Q: Which surface of the target does this binder cover?

A: The target is pyridoxamine 5'-phosphate oxidase, and the 66-residue minibinder covers a patch where strands meet helices and their adjoining loops, using its own first and third helices. All structures and binding effects here come from computation, not measurement.

Q: The target sequence is: MKRTGPWSASETAAYLRETTVPVRLACRTPDDHPWMLSLWYEWTENGDGTPELRCATGADADVIRYLRGDPEVAFEVSENDPPYRGVRGRGTATIEPDDSKTLLRSLLERYLGGTDNELGKKLLSADREEVRIRVTPERLHTWDFTERMRDVGERDETATSEKD

The starting binder is: MIRFDDRELVQAYTEFLKESPDDPTPEAFARWLIRRYGLSPAEARRIQQKAPATIDRLFNMFNGGR

Here is the predicted structure of the unmutated complex.
């Protein structure tokens, strides 16, 4: 895997484990058009240190059909507020069962703090089959404008007339 | 301006439904928000209006195709 940008592997993993901004996942439709959606994700490192991006979705979701046809994906996790920081990349998706909905439950805990809520009732219904989208990253790029945005924020607060 | 993030909104709506299982109207939720959090009527209405859309948006995220 190729890495670019200011963050180390451990800093990238820390960001992705701490933020709860959904991942934006890009894929291709069967007629070769770009498609994009937002998903809750988990970032995990395997025993050999290989990272994975894991999402859960319904087995009947259109994205699953798309990924079975073309598993190449791009993705991004980033914030729209200062300081602007984020991770983008590309990789290959593998679709697998989410047996007993264990990943879904983990995502509900991560994003909502539990499963006992109206969303959990809908998603954990026995009538709904859940699958995992497991993305193996092949390239990551990070950015972190904390220092730059601190400088811009200070100029905006103290002296807008001073010319940037 | 008081804002609920997605987590807080889903939790509040879930608590409301547990307390009002027989009549879960938008108006009842807005009144419940006023009582529970001390919100103004305008704040409660803003939050109440977002709750169904937020749950639908989050659910559609897991349907992966809309």
């Amino acid at each position: 895997m190729k890495r670019t940008g200011p963050w180390s592997a451990s800093e990238t993993a820390a960001y992705l484990r701490e933020t709860t901004v959904p991942v934006r996942l890009a894929c291709r439709t069967p007629d070769d058009h770009p498609w994009m959606l937002s998903l809750w994700y988990e970032w995990t490192e395997n025993g050999d240190g290989t990272p994975e991006l894991r999402c859960a979705t319904g087995a009947d979701a259109d994205v699953i059909r798309y990924l079975r046809g073309d598993p190449e994906v791009a993705f991004e996790v980033s914030e729209n507020d200062p300081p602007y920081r984020g991770v983008r990349g590309r990789g290959t998706a593998t679709i697998e069962p989410d047996d007993s909905k264990t990943l879904l439950r983990s995502l509900l805990e991560r994003y909502l703090g539990g499963t006992d809520n109206e969303l959990g009732k809908k998603l954990l219904s026995a009538d709904r089959e859940e699958v995992r989208i497991r993305v193996t990253p092949e390239r990551l790029h990070t950015w972190d404008f904390t220092e730059r945005m601190r400088d811009v924020g200070e100029r905006d607060e103290t002296a807008t007339s001073e010319k940037d | 301006m008081i804002r609920f993030d997605d987590r807080e909104l889903v939790q509040a709506y879930t608590e409301f439904l547990k307390e009002s299982p027989d009549d879960p109207t938008p108006e009842a939720f807005a009144r419940w928000l006023i009582r529970r959090y001390g919100l103004s009527p305008a704040e409660a209405r803003r939050i109440q209006q977002k709750a169904p859309a937020t749950i639908d948006r989050l659910f559609n995220m897991f349907n992966g195709g809309r």

What happens when the binder takes N63H and G64S together?

A: Asn63, in helix 3, hydrogen-bonds to target Arg128, while Gly64, in the following loop, grazes target Leu37, Thr57, Ala61 and Val63. The pair is predicted to be harmful, so the starting design remains the parent, meaning the best so far. The candidate has no reliable placement. Losing the hydrogen bond or glycine's flexibility could be responsible.

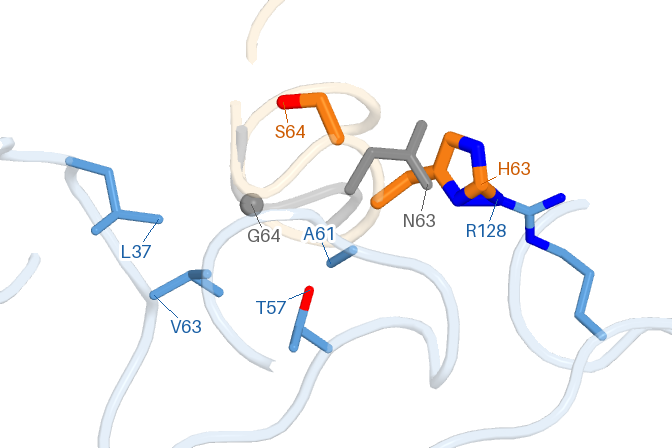
N63H and G64S, with old side chains in gray, new ones in orange, and target Leu37, Thr57, Ala61, Val63 and Arg128 in blue. Only one of the repeated predictions is pictured each time, with dashes for its possible hydrogen bonds; a bond that most other predictions lack is treated as absent in the text.

Q: What about K18Y?

A: Lys18, in helix 1, forms a salt bridge with target Asp116. Tyrosine is predicted to be deleterious. Its contacts are uncertain, but an uncharged ring cannot keep that charge pairing, which may explain the loss.

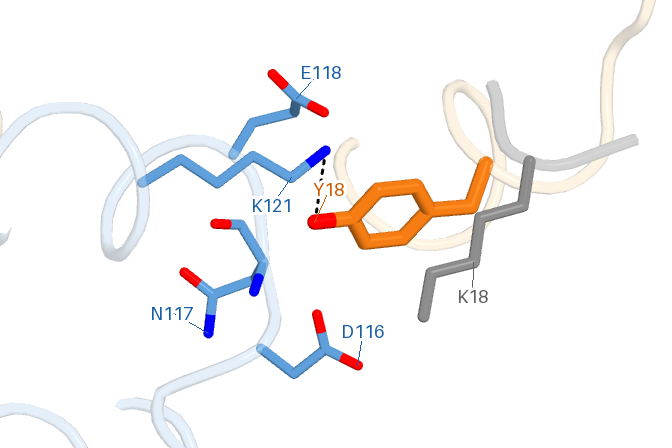
K18Y beside target Asp116, Asn117, Glu118 and Lys121.

Q: And F59Y?

A: Phe59, in helix 3, rests against Leu119, Lys122 and Leu123 on a target helix. This substitution is predicted to be helpful and carries forward. Tyrosine keeps all three partners, and binder Ile55 gains contact with target Glu118. The hydroxyl forms no evident hydrogen bond, so the contacts do not fully explain the gain.

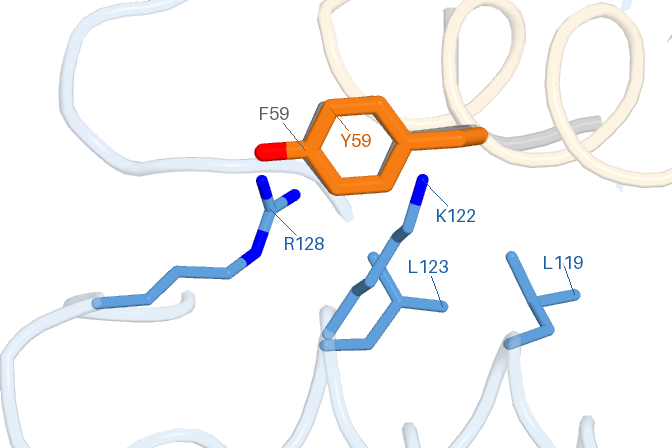
F59Y with target Leu119, Lys122, Leu123 and Arg128.

Q: How does G65Y fare?

A: Gly65, in the binder's tail, has no lasting contact with the target. The change is predicted to be harmful. Tyrosine finds no steady partner either, so contacts offer no explanation; perhaps the tail needs glycine's backbone freedom.

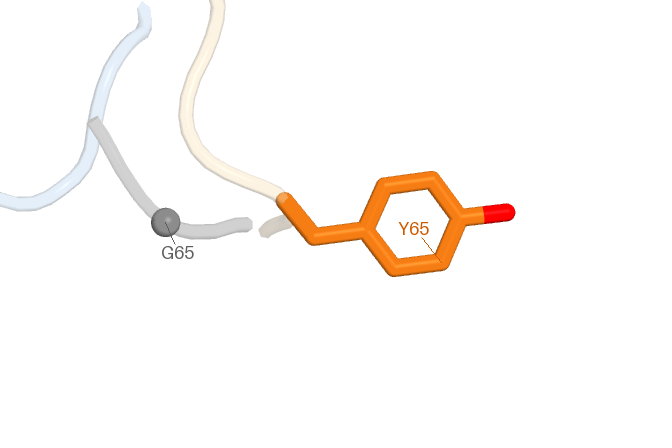
G65Y, with no target residue near enough to draw.

Q: What if D56H is combined with N63S?

A: In helix 3, Asp56 only brushes target Lys122, and Asn63 hydrogen-bonds to target Arg128. Together the substitutions are predicted to be strongly deleterious, leaving the binder's position uncertain. Serine may be too short to reach Arg128, but the histidine could also contribute.

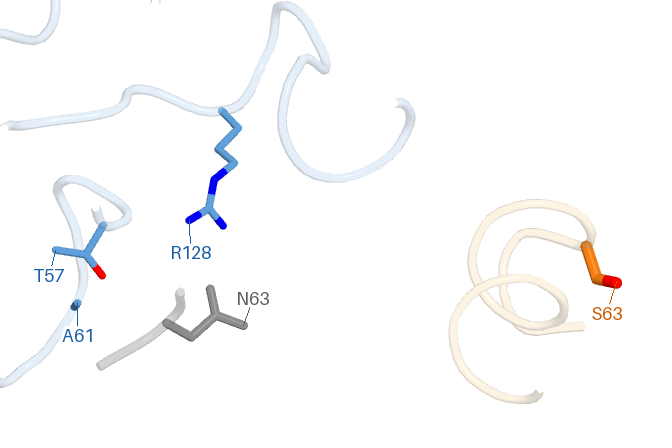
N63S laid onto the parent's pose, near target Thr57, Ala61 and Arg128.

Q: What does L58S do?

A: Leu58, in helix 3, nestles against target Trp40 and Leu119. Serine there is predicted to be very harmful. No dependable arrangement emerges, but a small polar group probably leaves these hydrophobic side chains poorly covered.

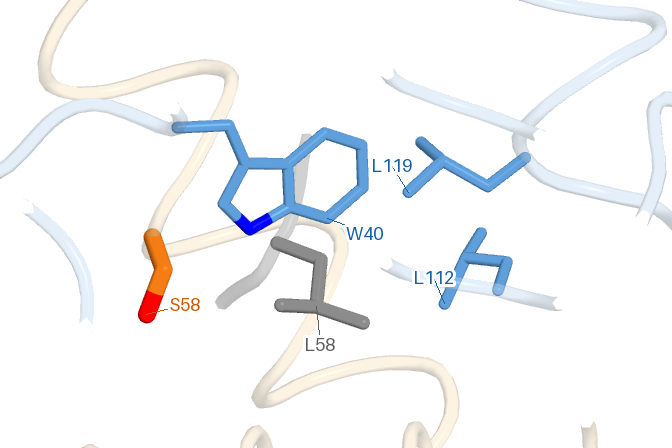
L58S with target Trp40, Leu112 and Leu119.

Q: And R7M, in helix 1?

A: Arg7 lies against target Leu112. Methionine is predicted to be highly deleterious, and its contacts cannot be assigned. A hydrophobic chain alone seems insufficient, suggesting that arginine's charged, hydrogen-bonding tip matters.

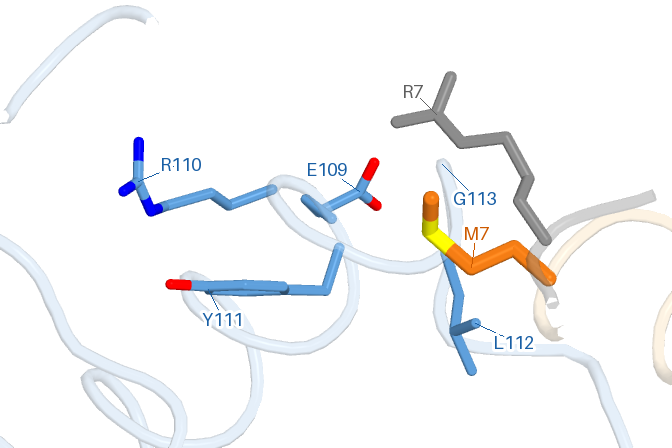
R7M laid onto the parent's pose, beside target residues Glu109 through Gly113.

Q: How about M61L?

A: Met61, in helix 3, lies across target Ser38, Leu39 and Trp40. Though chemically conservative, the swap is predicted to be very harmful. The candidate cannot be placed with confidence. Branched leucine may fit this strand surface less well than slender, flexible methionine.

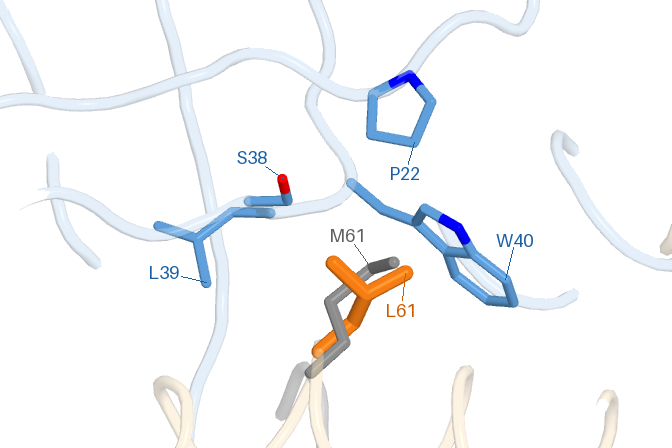
M61L with target Pro22, Ser38, Leu39 and Trp40.

Q: What comes of Y59I?

A: The parent's Tyr59 covers target Leu119, Lys122 and Leu123. Isoleucine is predicted to be strongly deleterious. Its placement is unresolved, but a shorter, beta-branched side chain probably cannot span the patch as a ring does.

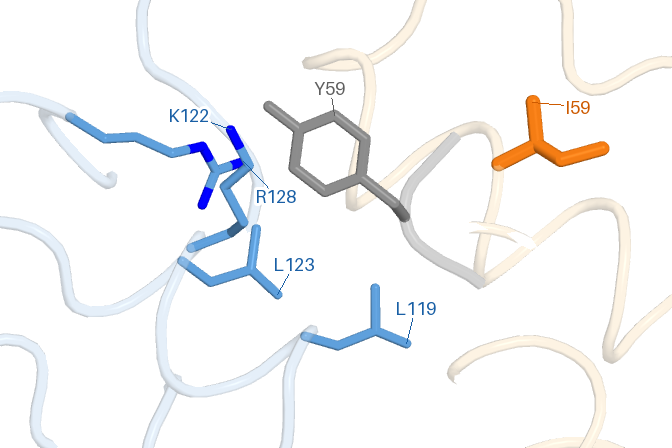
Y59I beside target Leu119, Lys122, Leu123 and Arg128.

Q: And F62Q?

A: Phe62, in helix 3, sits among target Trp40, Ala56, Leu104 and Leu123, while its backbone hydrogen-bonds to target Thr57, Gly58 and Arg128. Glutamine is predicted to be highly beneficial, and this candidate becomes the parent.

Gln62 still touches Trp40 and Leu123 and keeps the Thr57 bond. It gives up other contacts but adds hydrogen bonds to the target backbone at Trp40 and Ala56. Binder Ile55 also shifts from target Glu118 to Leu119. The likely lesson is that a hydrophobic-looking pocket can hold polar backbone groups, which an amide can satisfy and a phenyl ring cannot.

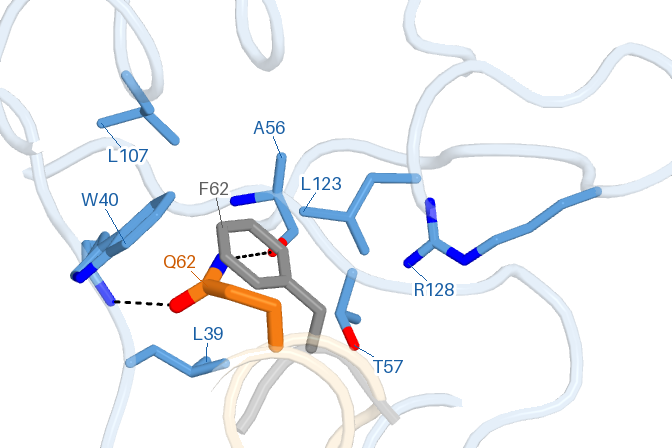
F62Q among target Leu39, Trp40, Ala56, Thr57, Leu107, Leu123 and Arg128.

Q: What about T14Q with Y59Q?

A: Thr14, in helix 1, touches target Asn117, and Tyr59 covers target Leu119, Lys122 and Leu123. The combination is predicted to be very harmful. Gln14 contacts target Asp116 and Asn117 and hydrogen-bonds to the backbone of Glu118. Gln59 keeps Leu119 and hydrogen-bonds to Lys122 but loses Leu123, while binder Ile55 loses Leu119. The added bonds apparently cannot offset the lost packing, though neither substitution can be blamed alone.

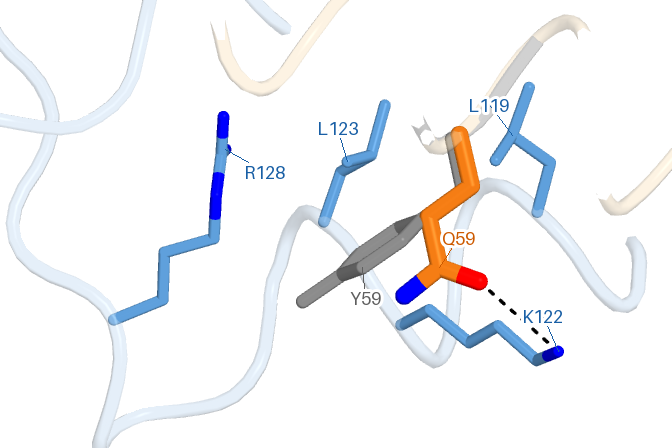
Y59Q with target Leu119, Lys122, Leu123 and Arg128.

Q: How does R7E compare with the parent?

A: Arg7 still leans on target Leu112. Reversing its charge is predicted to be severely deleterious, and no trustworthy pose results. Backbone carbonyls at the end of that target helix may favor a positive group, which neither glutamate nor methionine supplies.

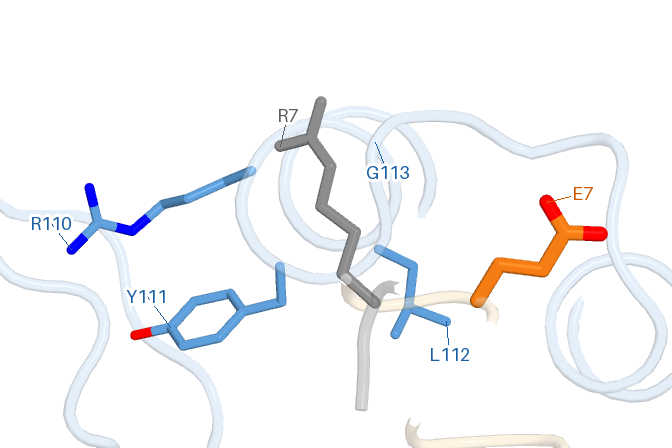
R7E near target Arg110, Tyr111, Leu112 and Gly113.

Q: And T14K with M61L?

A: Thr14 meets target Asn117, while Met61 contacts target Pro22, Ser38, Leu39 and Trp40. This pairing is predicted to be very harmful, and the new contacts are unclear. M61L could account for it, given its effect alone, so little can be inferred about Lys14.

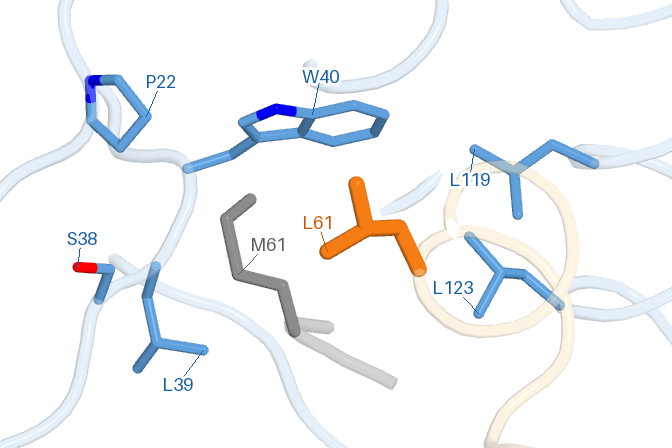
M61L laid onto the parent's pose, with target residues including Pro22, Ser38, Leu39 and Trp40.

Q: What happens with Q11D and R66K?

A: Gln11, in helix 1, hydrogen-bonds to the backbone of target Leu112, and the terminal Arg66 to that of target Asp60. The pair is predicted to be beneficial, and both substitutions join the parent. Asp11 scarcely reaches Leu112, but binder Arg7 now bonds to that backbone. Lys66 keeps the Asp60 bond and adds packing there, while binder Tyr13 loses contact with target Glu118. The gain could come from either end of the binder.

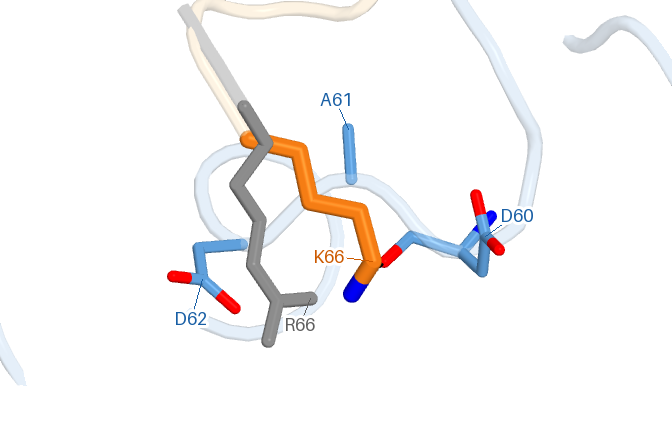
R66K beside target Asp60, Ala61 and Asp62.

Q: How about K18R?

A: Lys18 makes its salt bridge with target Asp116. Arginine is predicted to be neutral, so the parent keeps lysine. Arg18 preserves the bridge and adds a hydrogen bond to the Asp116 backbone, suggesting that positive charge is what mainly counts.

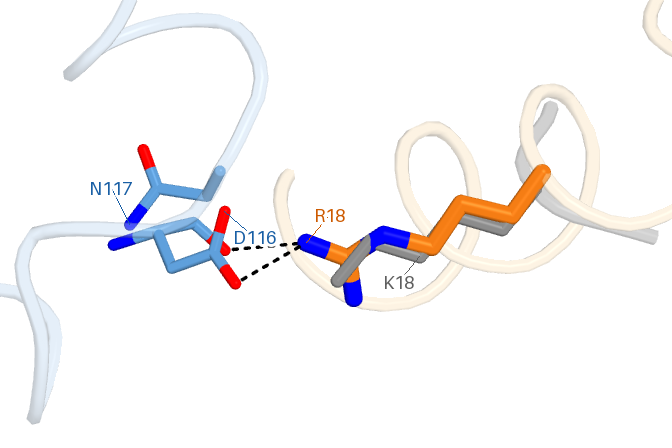
K18R with target Asp116 and Asn117.

Q: And V10Y with Y59I?

A: Val10, in helix 1, tucks against target Leu112 and Asn117, and Tyr59 against target Leu119, Lys122 and Leu123. Changing both is predicted to be strongly deleterious, with no reliable binding arrangement. Tyr10 might crowd its site, but Y59I is already costly alone in an earlier parent.

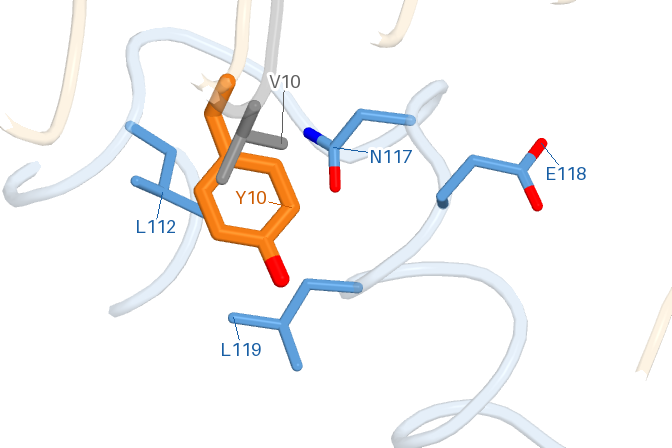
V10Y laid onto the parent's pose, near target Leu112, Asn117, Glu118 and Leu119.

Q: Which design comes out best overall?

A: The one carrying Q11D, F59Y, F62Q and R66K, which is predicted to be far better than the start. Its sequence is: MIRFDDRELVDAYTEFLKESPDDPTPEAFARWLIRRYGLSPAEARRIQQKAPATIDRLYNMQNGGK

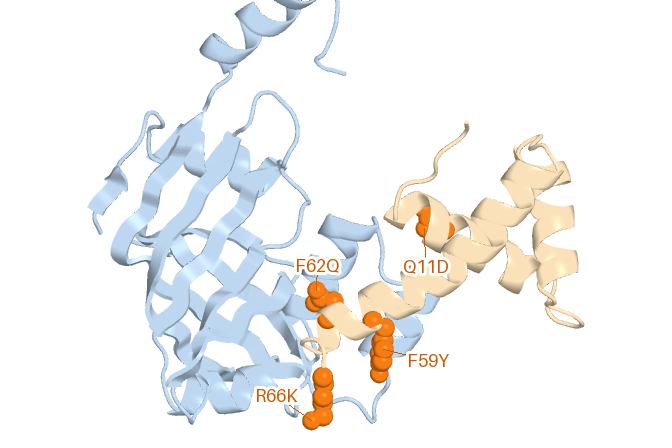
The final complex, with the target pale blue, the binder pale orange, and the side chains changed by Q11D, F59Y, F62Q and R66K as orange spheres.

Q: What does this target want from a binder?

A: In helix 3, the predictions favor hydrophobic Leu58 against target Trp40 and Leu119, flexible Met61 along target Ser38 to Trp40, and an aromatic ring at 59, preferably tyrosine. At 62 they strongly favor glutamine, whose amide reaches the target backbone. In helix 1, they favor Arg7 beside target Leu112 and a positive charge at 18 facing target Asp116.

Asp11 and Lys66 are supported only as a pair. Binder Val10, Thr14, Asn63 and Gly64 make contacts that seem worth keeping, although none is changed alone. The predictions argue against removing the positive charge at 7 or 18, a small polar residue at 58, losing the ring at 59, leucine at 61, and a bulky ring at 65.